# Designing a minibinder for a DUF982 domain-containing protein from Rhizobium calliandrae

Target sequence: MGQQWWDHSVTIQSAKPARLVTITSTERAAEFMLFEWSGKRGGKAFKAAKQSLIDARDGKASIDAARTAFLAAAEEAGIFFRH

Starting binder: SSEYRRQVRENKAYKRTLVSIAFAIYRALRSGRVSGKEERSLKRRLIAVAMLLLKTELRINALQEAIAAIAAQ

This is the structural model for those sequences.
């Protein structure tokens, strides 16, 4: 299955490596949340973002909704990002 | 309920297995010893494992919320 590409990327501070990386797909956002997340993981926006990424992959939510939820999670966690 | 608690244990064990697989793939990709077709295949596998991990985490959370709701009755 191919990746769900985002029309607008997000540049975000990764914990590993400790530098800015660019997120261009739903699947890469999921990978980032699992392995490169530098902030809190238990918040409401973090949980909502995980669900929205799955829903977007399953066709139950839009790609833009998933991207928006991912950014809300980053904001909740206090992680620096540009979009 | 004992069924929900059992399912939590089973899903946590599955999660541990998936994490082990994901880190093995991640280390292989960072080793510099993989390129071309093999690298693309490992990246696809890592993405697939990441999606399974995400689903498993959501399932564990939902089960734990159900346990907490029952305990609050």
């Amino acid at each position: 299955m191919g990746q769900q590409w985002w029309d607008h990327s997000v540049t975000i501070q990764s914990a590993k490596p400790a530098r800015l990386v660019t997120i261009t797909s739903t699947e890469r956002a999921a990978e980032f949340m699992l392995f490169e997340w530098s902030g809190k993981r238990g918040g409401k926006a973090f949980k909502a973002a995980k669900q929205s990424l799955i829903d977007a992959r399953d066709g139950k939510a839009s790609i833009d909704a998933a991207r928006t939820a991912f950014l809300a999670a980053a904001e909740e966690a206090g992680i620096f990002f540009r979009h | 309920s004992s069924e929900y608690r059992r399912q939590v244990r089973e899903n946590k064990a599955y999660k541990r297995t998936l994490v082990s697989i994901a880190f093995a793939i991640y280390r292989a990709l960072r080793s510099g010893r993989v390129s071309g077709k093999e690298e693309r295949s490992l990246k696809r596998r890592l993405i697939a494992v990441a999606m399974l991990l995400l689903k498993t985490e959501l399932r564990i959370n939902a089960l734990q919320e159900a346990i907490a709701a029952i305990a609050a009755q």

All structures and binding effects here are model predictions, not experimental findings.

## Round 1

Problem: With histidine in place of the binder's Leu58, should we expect an improvement?

Solution: No, expect a decline. Leu58, on the binder's second helix, rests against target Lys50, Gln51 and Ile54. Histidine adds a hydrogen bond to Gln51 but loses Lys50, suggesting that nonpolar packing is worth more here. The starting design remains the parent.

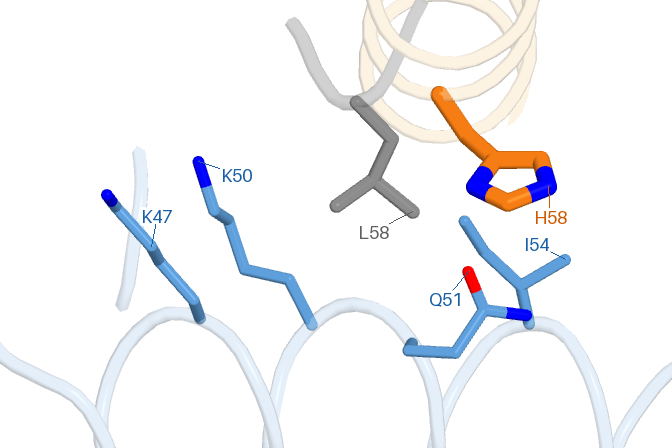
Histidine (orange) in place of binder Leu58 (gray), with target Lys47, Lys50, Gln51 and Ile54 (blue). Each close-up shows one of several predicted models, with close polar atoms joined by dashes; the discussion ignores those that don't recur across predictions.

## Round 2

Problem: How does glutamate in place of the binder's Met51 affect predicted binding strength?

Solution: It decreases sharply, and the model cannot place the binder reliably. Met51 lies against target Glu27 and Arg57. Glutamate could in principle pair with the arginine, but it gives up nonpolar surface and may be repelled by Glu27. The parent stays.

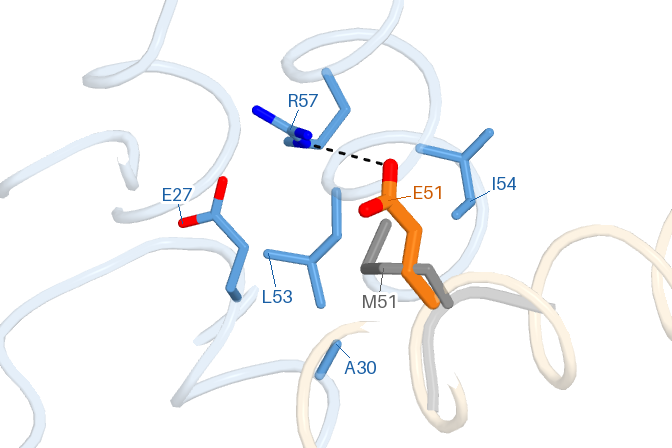
Glutamate in place of binder Met51, with target Glu27, Ile54 and Arg57.

## Round 3

Problem: Would proline in place of the binder's Glu57 tend to improve or spoil binding?

Solution: It is predicted to spoil it badly, leaving no trustworthy binding arrangement. Proline removes a salt bridge to target Lys50 and, lacking a backbone amide hydrogen, probably distorts the second helix. Either could be responsible. The mutation is dropped.

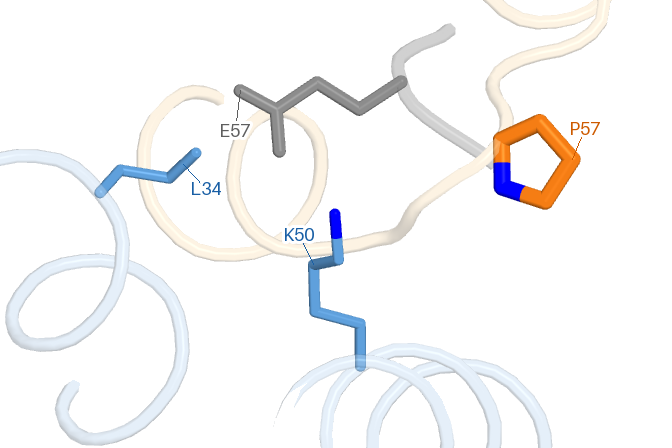
Proline in place of binder Glu57, overlaid on the parent's pose, with target Leu34 and Lys50.

## Round 4

Problem: Up, down or flat: where does glutamine in place of the binder's Arg30 take predicted binding?

Solution: Flat. Arg30, on the first helix, only grazes target Pro17, and glutamine finds no lasting partner. There seems to be little to lose here, and the parent stands.

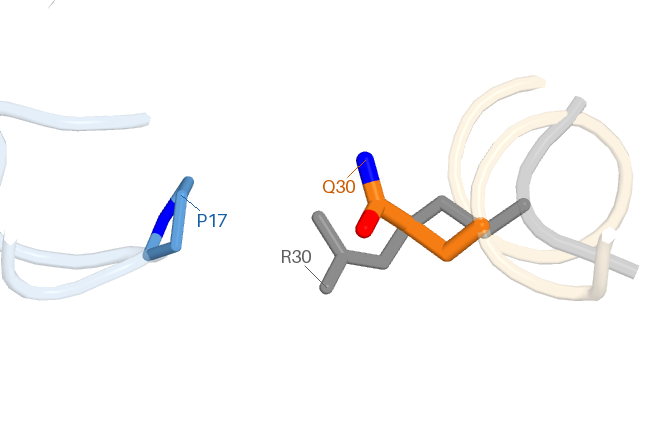
Glutamine in place of binder Arg30, with target Pro17.

## Round 5

Problem: Characterise the predicted outcome of tyrosine in place of the binder's Asn61.

Solution: Essentially unchanged binding. Asn61 has no consistent partner, whereas tyrosine leans on target Lys47 and hydrogen-bonds to it. Meanwhile target Phe35 gains binder Tyr26 and loses binder Leu53. The new contacts bring no net benefit, so the parent is kept.

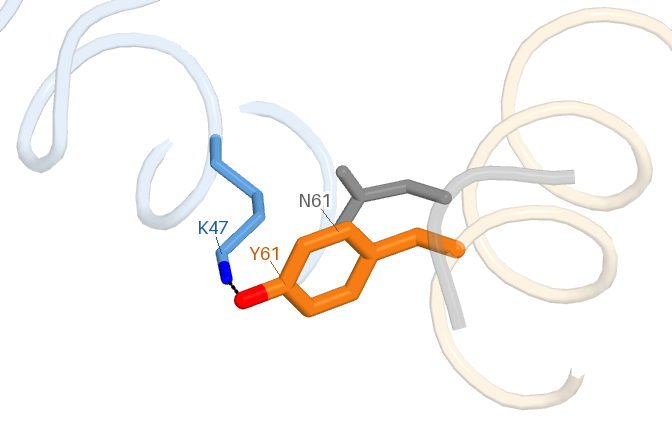
Tyrosine in place of binder Asn61, with target Lys47.

## Round 6

Problem: If we put aspartate in place of the binder's Leu54, should we expect an improvement?

Solution: No, expect a steep decline, with no dependable model of the complex. Leu54 nestles among target Leu34, Leu53, Ile54 and Lys50. Aspartate probably fits this largely hydrophobic pocket poorly, since burying a charge is costly. Leucine stays.

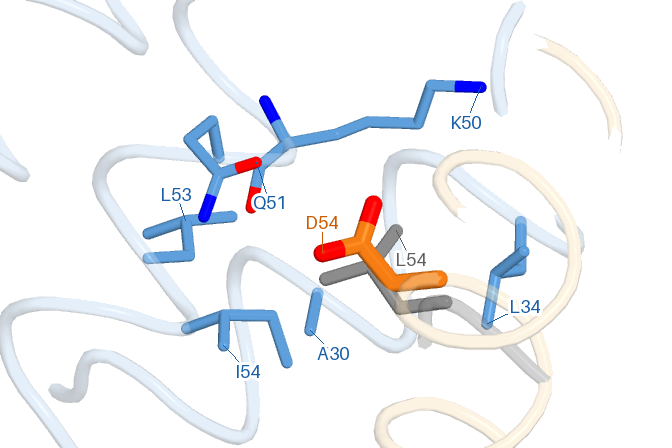
Aspartate in place of binder Leu54, overlaid on the parent's pose, with target Leu34, Lys50, Leu53 and Ile54.

## Round 7

Problem: Identify the impact of threonine in place of the binder's Ile47.

Solution: Predicted binding strength increases. Isoleucine touches target Gln3 and Glu27, while threonine keeps only Glu27. Farther along the helix, binder Leu58 reaches target Lys47, and binder Glu65 forms a salt bridge with it. Binder Tyr26, Ala50 and Met51 each lose a contact. A smaller side chain may let the helix settle more favorably. This design becomes the parent.

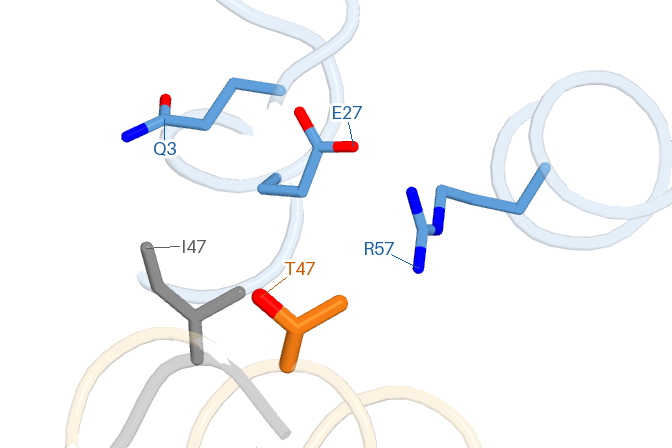
Threonine in place of binder Ile47, with target Gln3, Glu27 and Arg57.

## Round 8

Problem: Is tryptophan in place of the binder's Tyr26 likely to help or harm binding?

Solution: Neither, according to the prediction. In this parent, Tyr26 only brushes target Glu36, and the larger ring finds no stable contact. Binder Leu46 picks up target Phe35 without apparent benefit. The parent is unchanged.

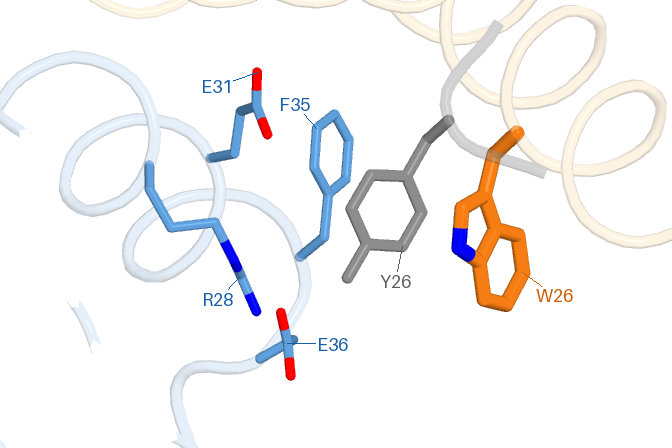
Tryptophan in place of binder Tyr26, with target Glu31, Phe35 and Glu36.

## Round 9

Problem: Does aspartate in place of the binder's Asn61 send predicted binding up, down or leave it flat?

Solution: Up. Asn61 now touches target Lys47. Aspartate, similar in shape, preserves that contact and adds a salt bridge to target Lys50. A negative charge plausibly suits this pair of lysines, and Asp61 joins Thr47 in the parent.

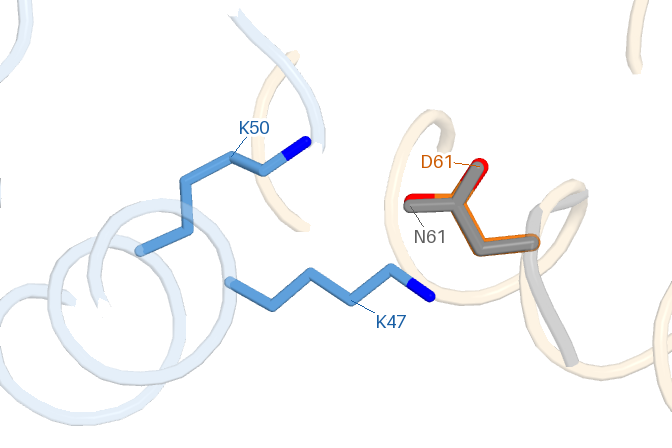
Aspartate in place of binder Asn61, with target Lys47 and Lys50.

## Round 10

Problem: Characterise the predicted outcome of leucine in place of the binder's Ala50.

Solution: Greatly improved binding. Alanine hardly reaches target Glu31 and Leu34, while leucine sits against both, apparently filling a gap. The first helix changes partners too: binder Val19 replaces Ala22 against target Phe35, and binder Tyr26 moves its hydrogen bond from target Glu36 to Glu31. Binder Arg30 also leaves the like-charged target Arg19. Leu50 is carried forward.

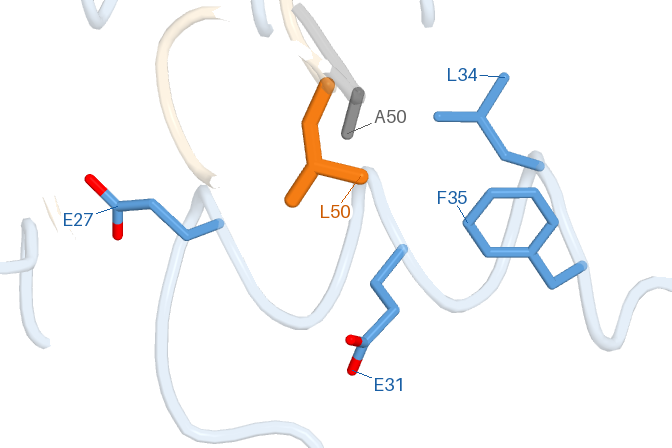
Leucine in place of binder Ala50, with target Glu31, Leu34 and Phe35.

## Round 11

Problem: Should we expect isoleucine in place of the binder's Leu58 to improve the design?

Solution: No, expect no meaningful change. Isoleucine gives up target Lys47 but holds Lys50 and Gln51. Unlike histidine earlier, it preserves nonpolar packing against Lys50, which may explain why it is tolerated. The parent keeps leucine.

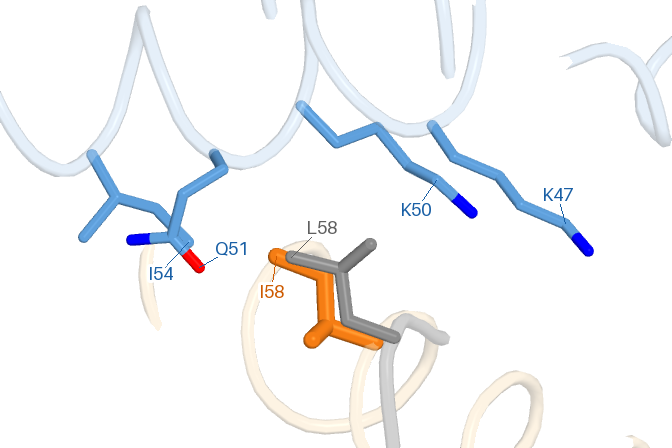
Isoleucine in place of binder Leu58, with target Lys47, Lys50 and Gln51.

## Round 12

Problem: What impact does alanine in place of the binder's Thr47 have?

Solution: Predicted binding strength is about the same. Threonine rests on target Glu27, whereas alanine only skims Glu27 and Arg57. This suggests that the earlier gain came from shedding isoleucine's bulk rather than adding a hydroxyl. Thr47 remains.

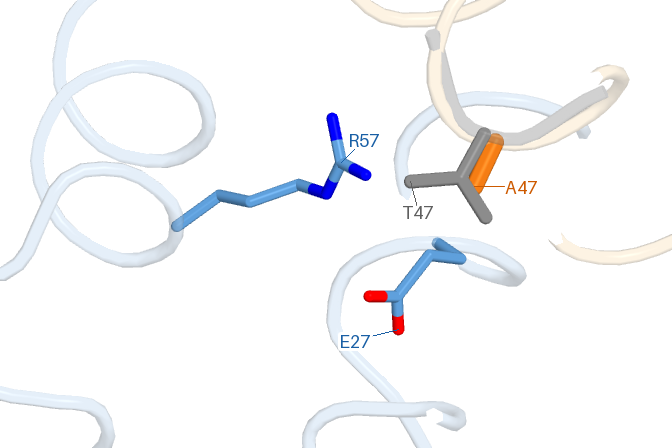
Alanine in place of binder Thr47, with target Glu27 and Arg57.

## Round 13

Problem: Would arginine in place of the binder's Leu50 tend to improve or spoil binding?

Solution: The model expects it to spoil it. Arginine keeps contact with target Glu31 and Leu34 and even forms a salt bridge with Glu31. However, binder Tyr26 loses its hold on Glu31 and Phe35. A charged group probably fills the space beside Leu34 less well than leucine, which is retained.

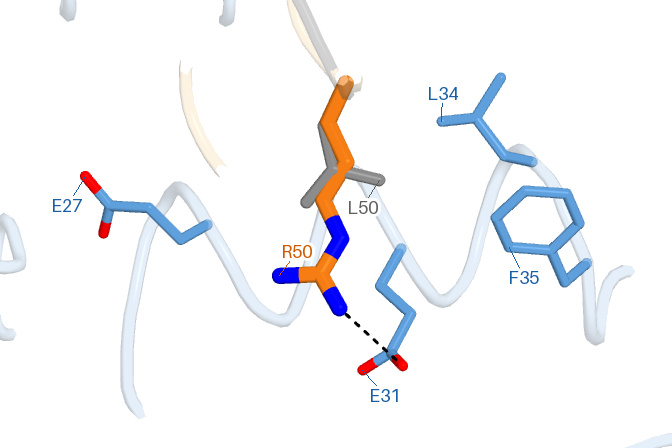
Arginine in place of binder Leu50, with target Glu31, Leu34 and Phe35.

## Round 14

Problem: Answer up, down or flat: how does alanine in place of the binder's Tyr26 affect predicted binding?

Solution: Flat. Tyr26 hydrogen-bonds to target Glu31 and lies against Glu31 and Phe35, and alanine gives all this up. These contacts appear dispensable, so they probably do not explain the outcomes at binder position 50. The parent stands.

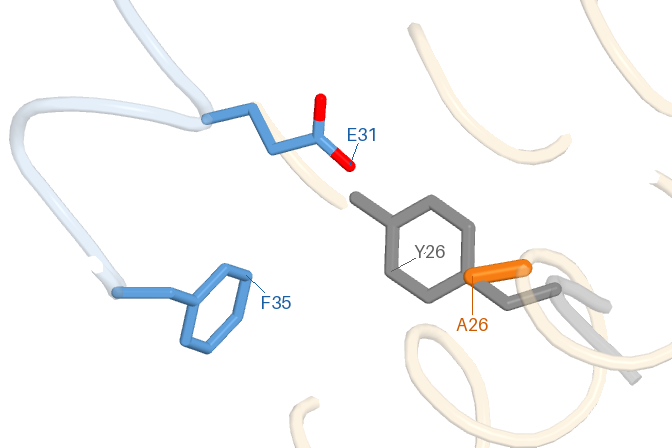
Alanine in place of binder Tyr26, with target Glu31 and Phe35.

## Round 15

Problem: Characterise the predicted outcome of tryptophan in place of the binder's Leu54.

Solution: Severely impaired binding. Leucine contacts target Ala30, Leu34, Lys50, Leu53 and Ile54. Tryptophan trades Leu34 for Met33, while binder Val19 and Tyr26 lose contacts and Leu46 and Leu50 gain others. The ring seems too large to fit without displacing the binder. Together with the aspartate result, this suggests that size and hydrophobicity both matter. Leucine stays.

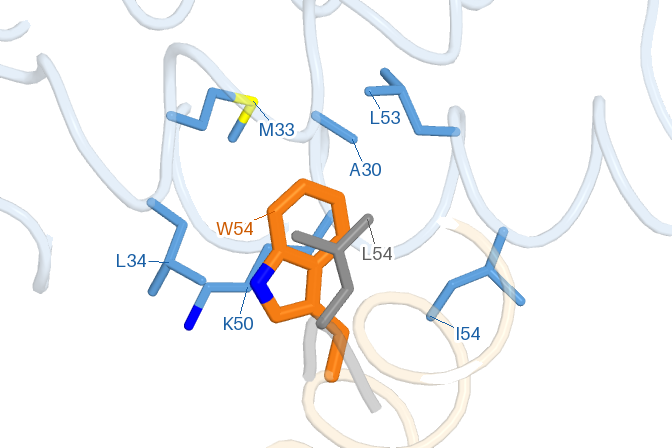
Tryptophan in place of binder Leu54, with target Ala30, Met33, Leu34, Lys50, Leu53 and Ile54.

## Round 16

Problem: With arginine in place of the binder's Asp61, should we expect an improvement?

Solution: No, expect little change. Arginine loses the salt bridge to target Lys50, keeps touching Lys47, and hydrogen-bonds to the backbone of target Gly42 and Gly43. These bonds may compensate, so a negative charge is evidently not the only option. The parent keeps aspartate.

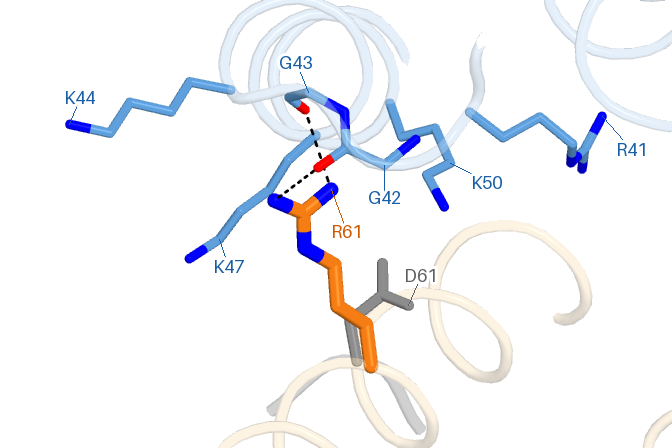
Arginine in place of binder Asp61, with target Gly42, Gly43, Lys47 and Lys50.

## The resulting design

The best design carries threonine in place of Ile47, leucine in place of Ala50 and aspartate in place of Asn61. It is predicted to bind far better than the start, with a confidently modelled interface.

Final binder: SSEYRRQVRENKAYKRTLVSIAFAIYRALRSGRVSGKEERSLKRRLTAVLMLLLKTELRIDALQEAIAAIAAQ

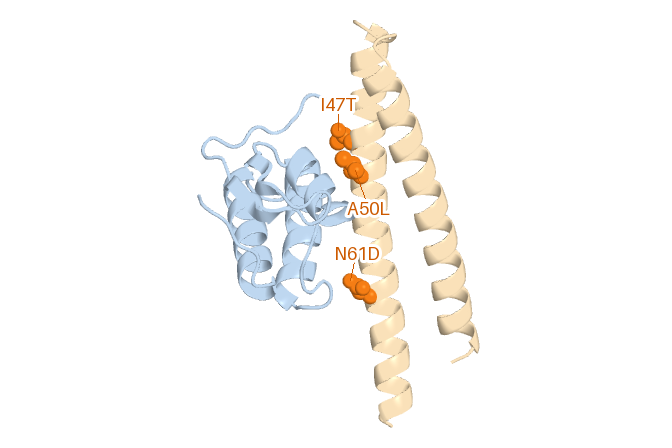
The final complex, with the target in pale blue, the binder in pale orange and the mutated side chains as orange spheres.

## What this target wants

The predictions favor a helix that lays medium-sized nonpolar side chains along the target's surface. Leucine at binder position 54 fills the pocket around target Leu34, Leu53 and Ile54, and leucine at 50 covers target Glu31 and Leu34. Methionine suits binder position 51, and leucine or isoleucine suits 58. Position 47 prefers something small, such as threonine or alanine.

Beyond this core, binder Glu57, Asp61 and Glu65 pair with target Arg41, Lys47 and Lys50, although arginine serves about as well at 61. On the first helix, binder Val19 and Phe23 meet target Phe35 but are untested, while positions 26 and 30 tolerate the changes tried.

The predictions argue against aspartate or tryptophan at binder position 54, glutamate at 51, proline at 57, arginine at 50 and histidine at 58. In the core, a new hydrogen bond or salt bridge does not appear to make up for a well-fitted nonpolar side chain.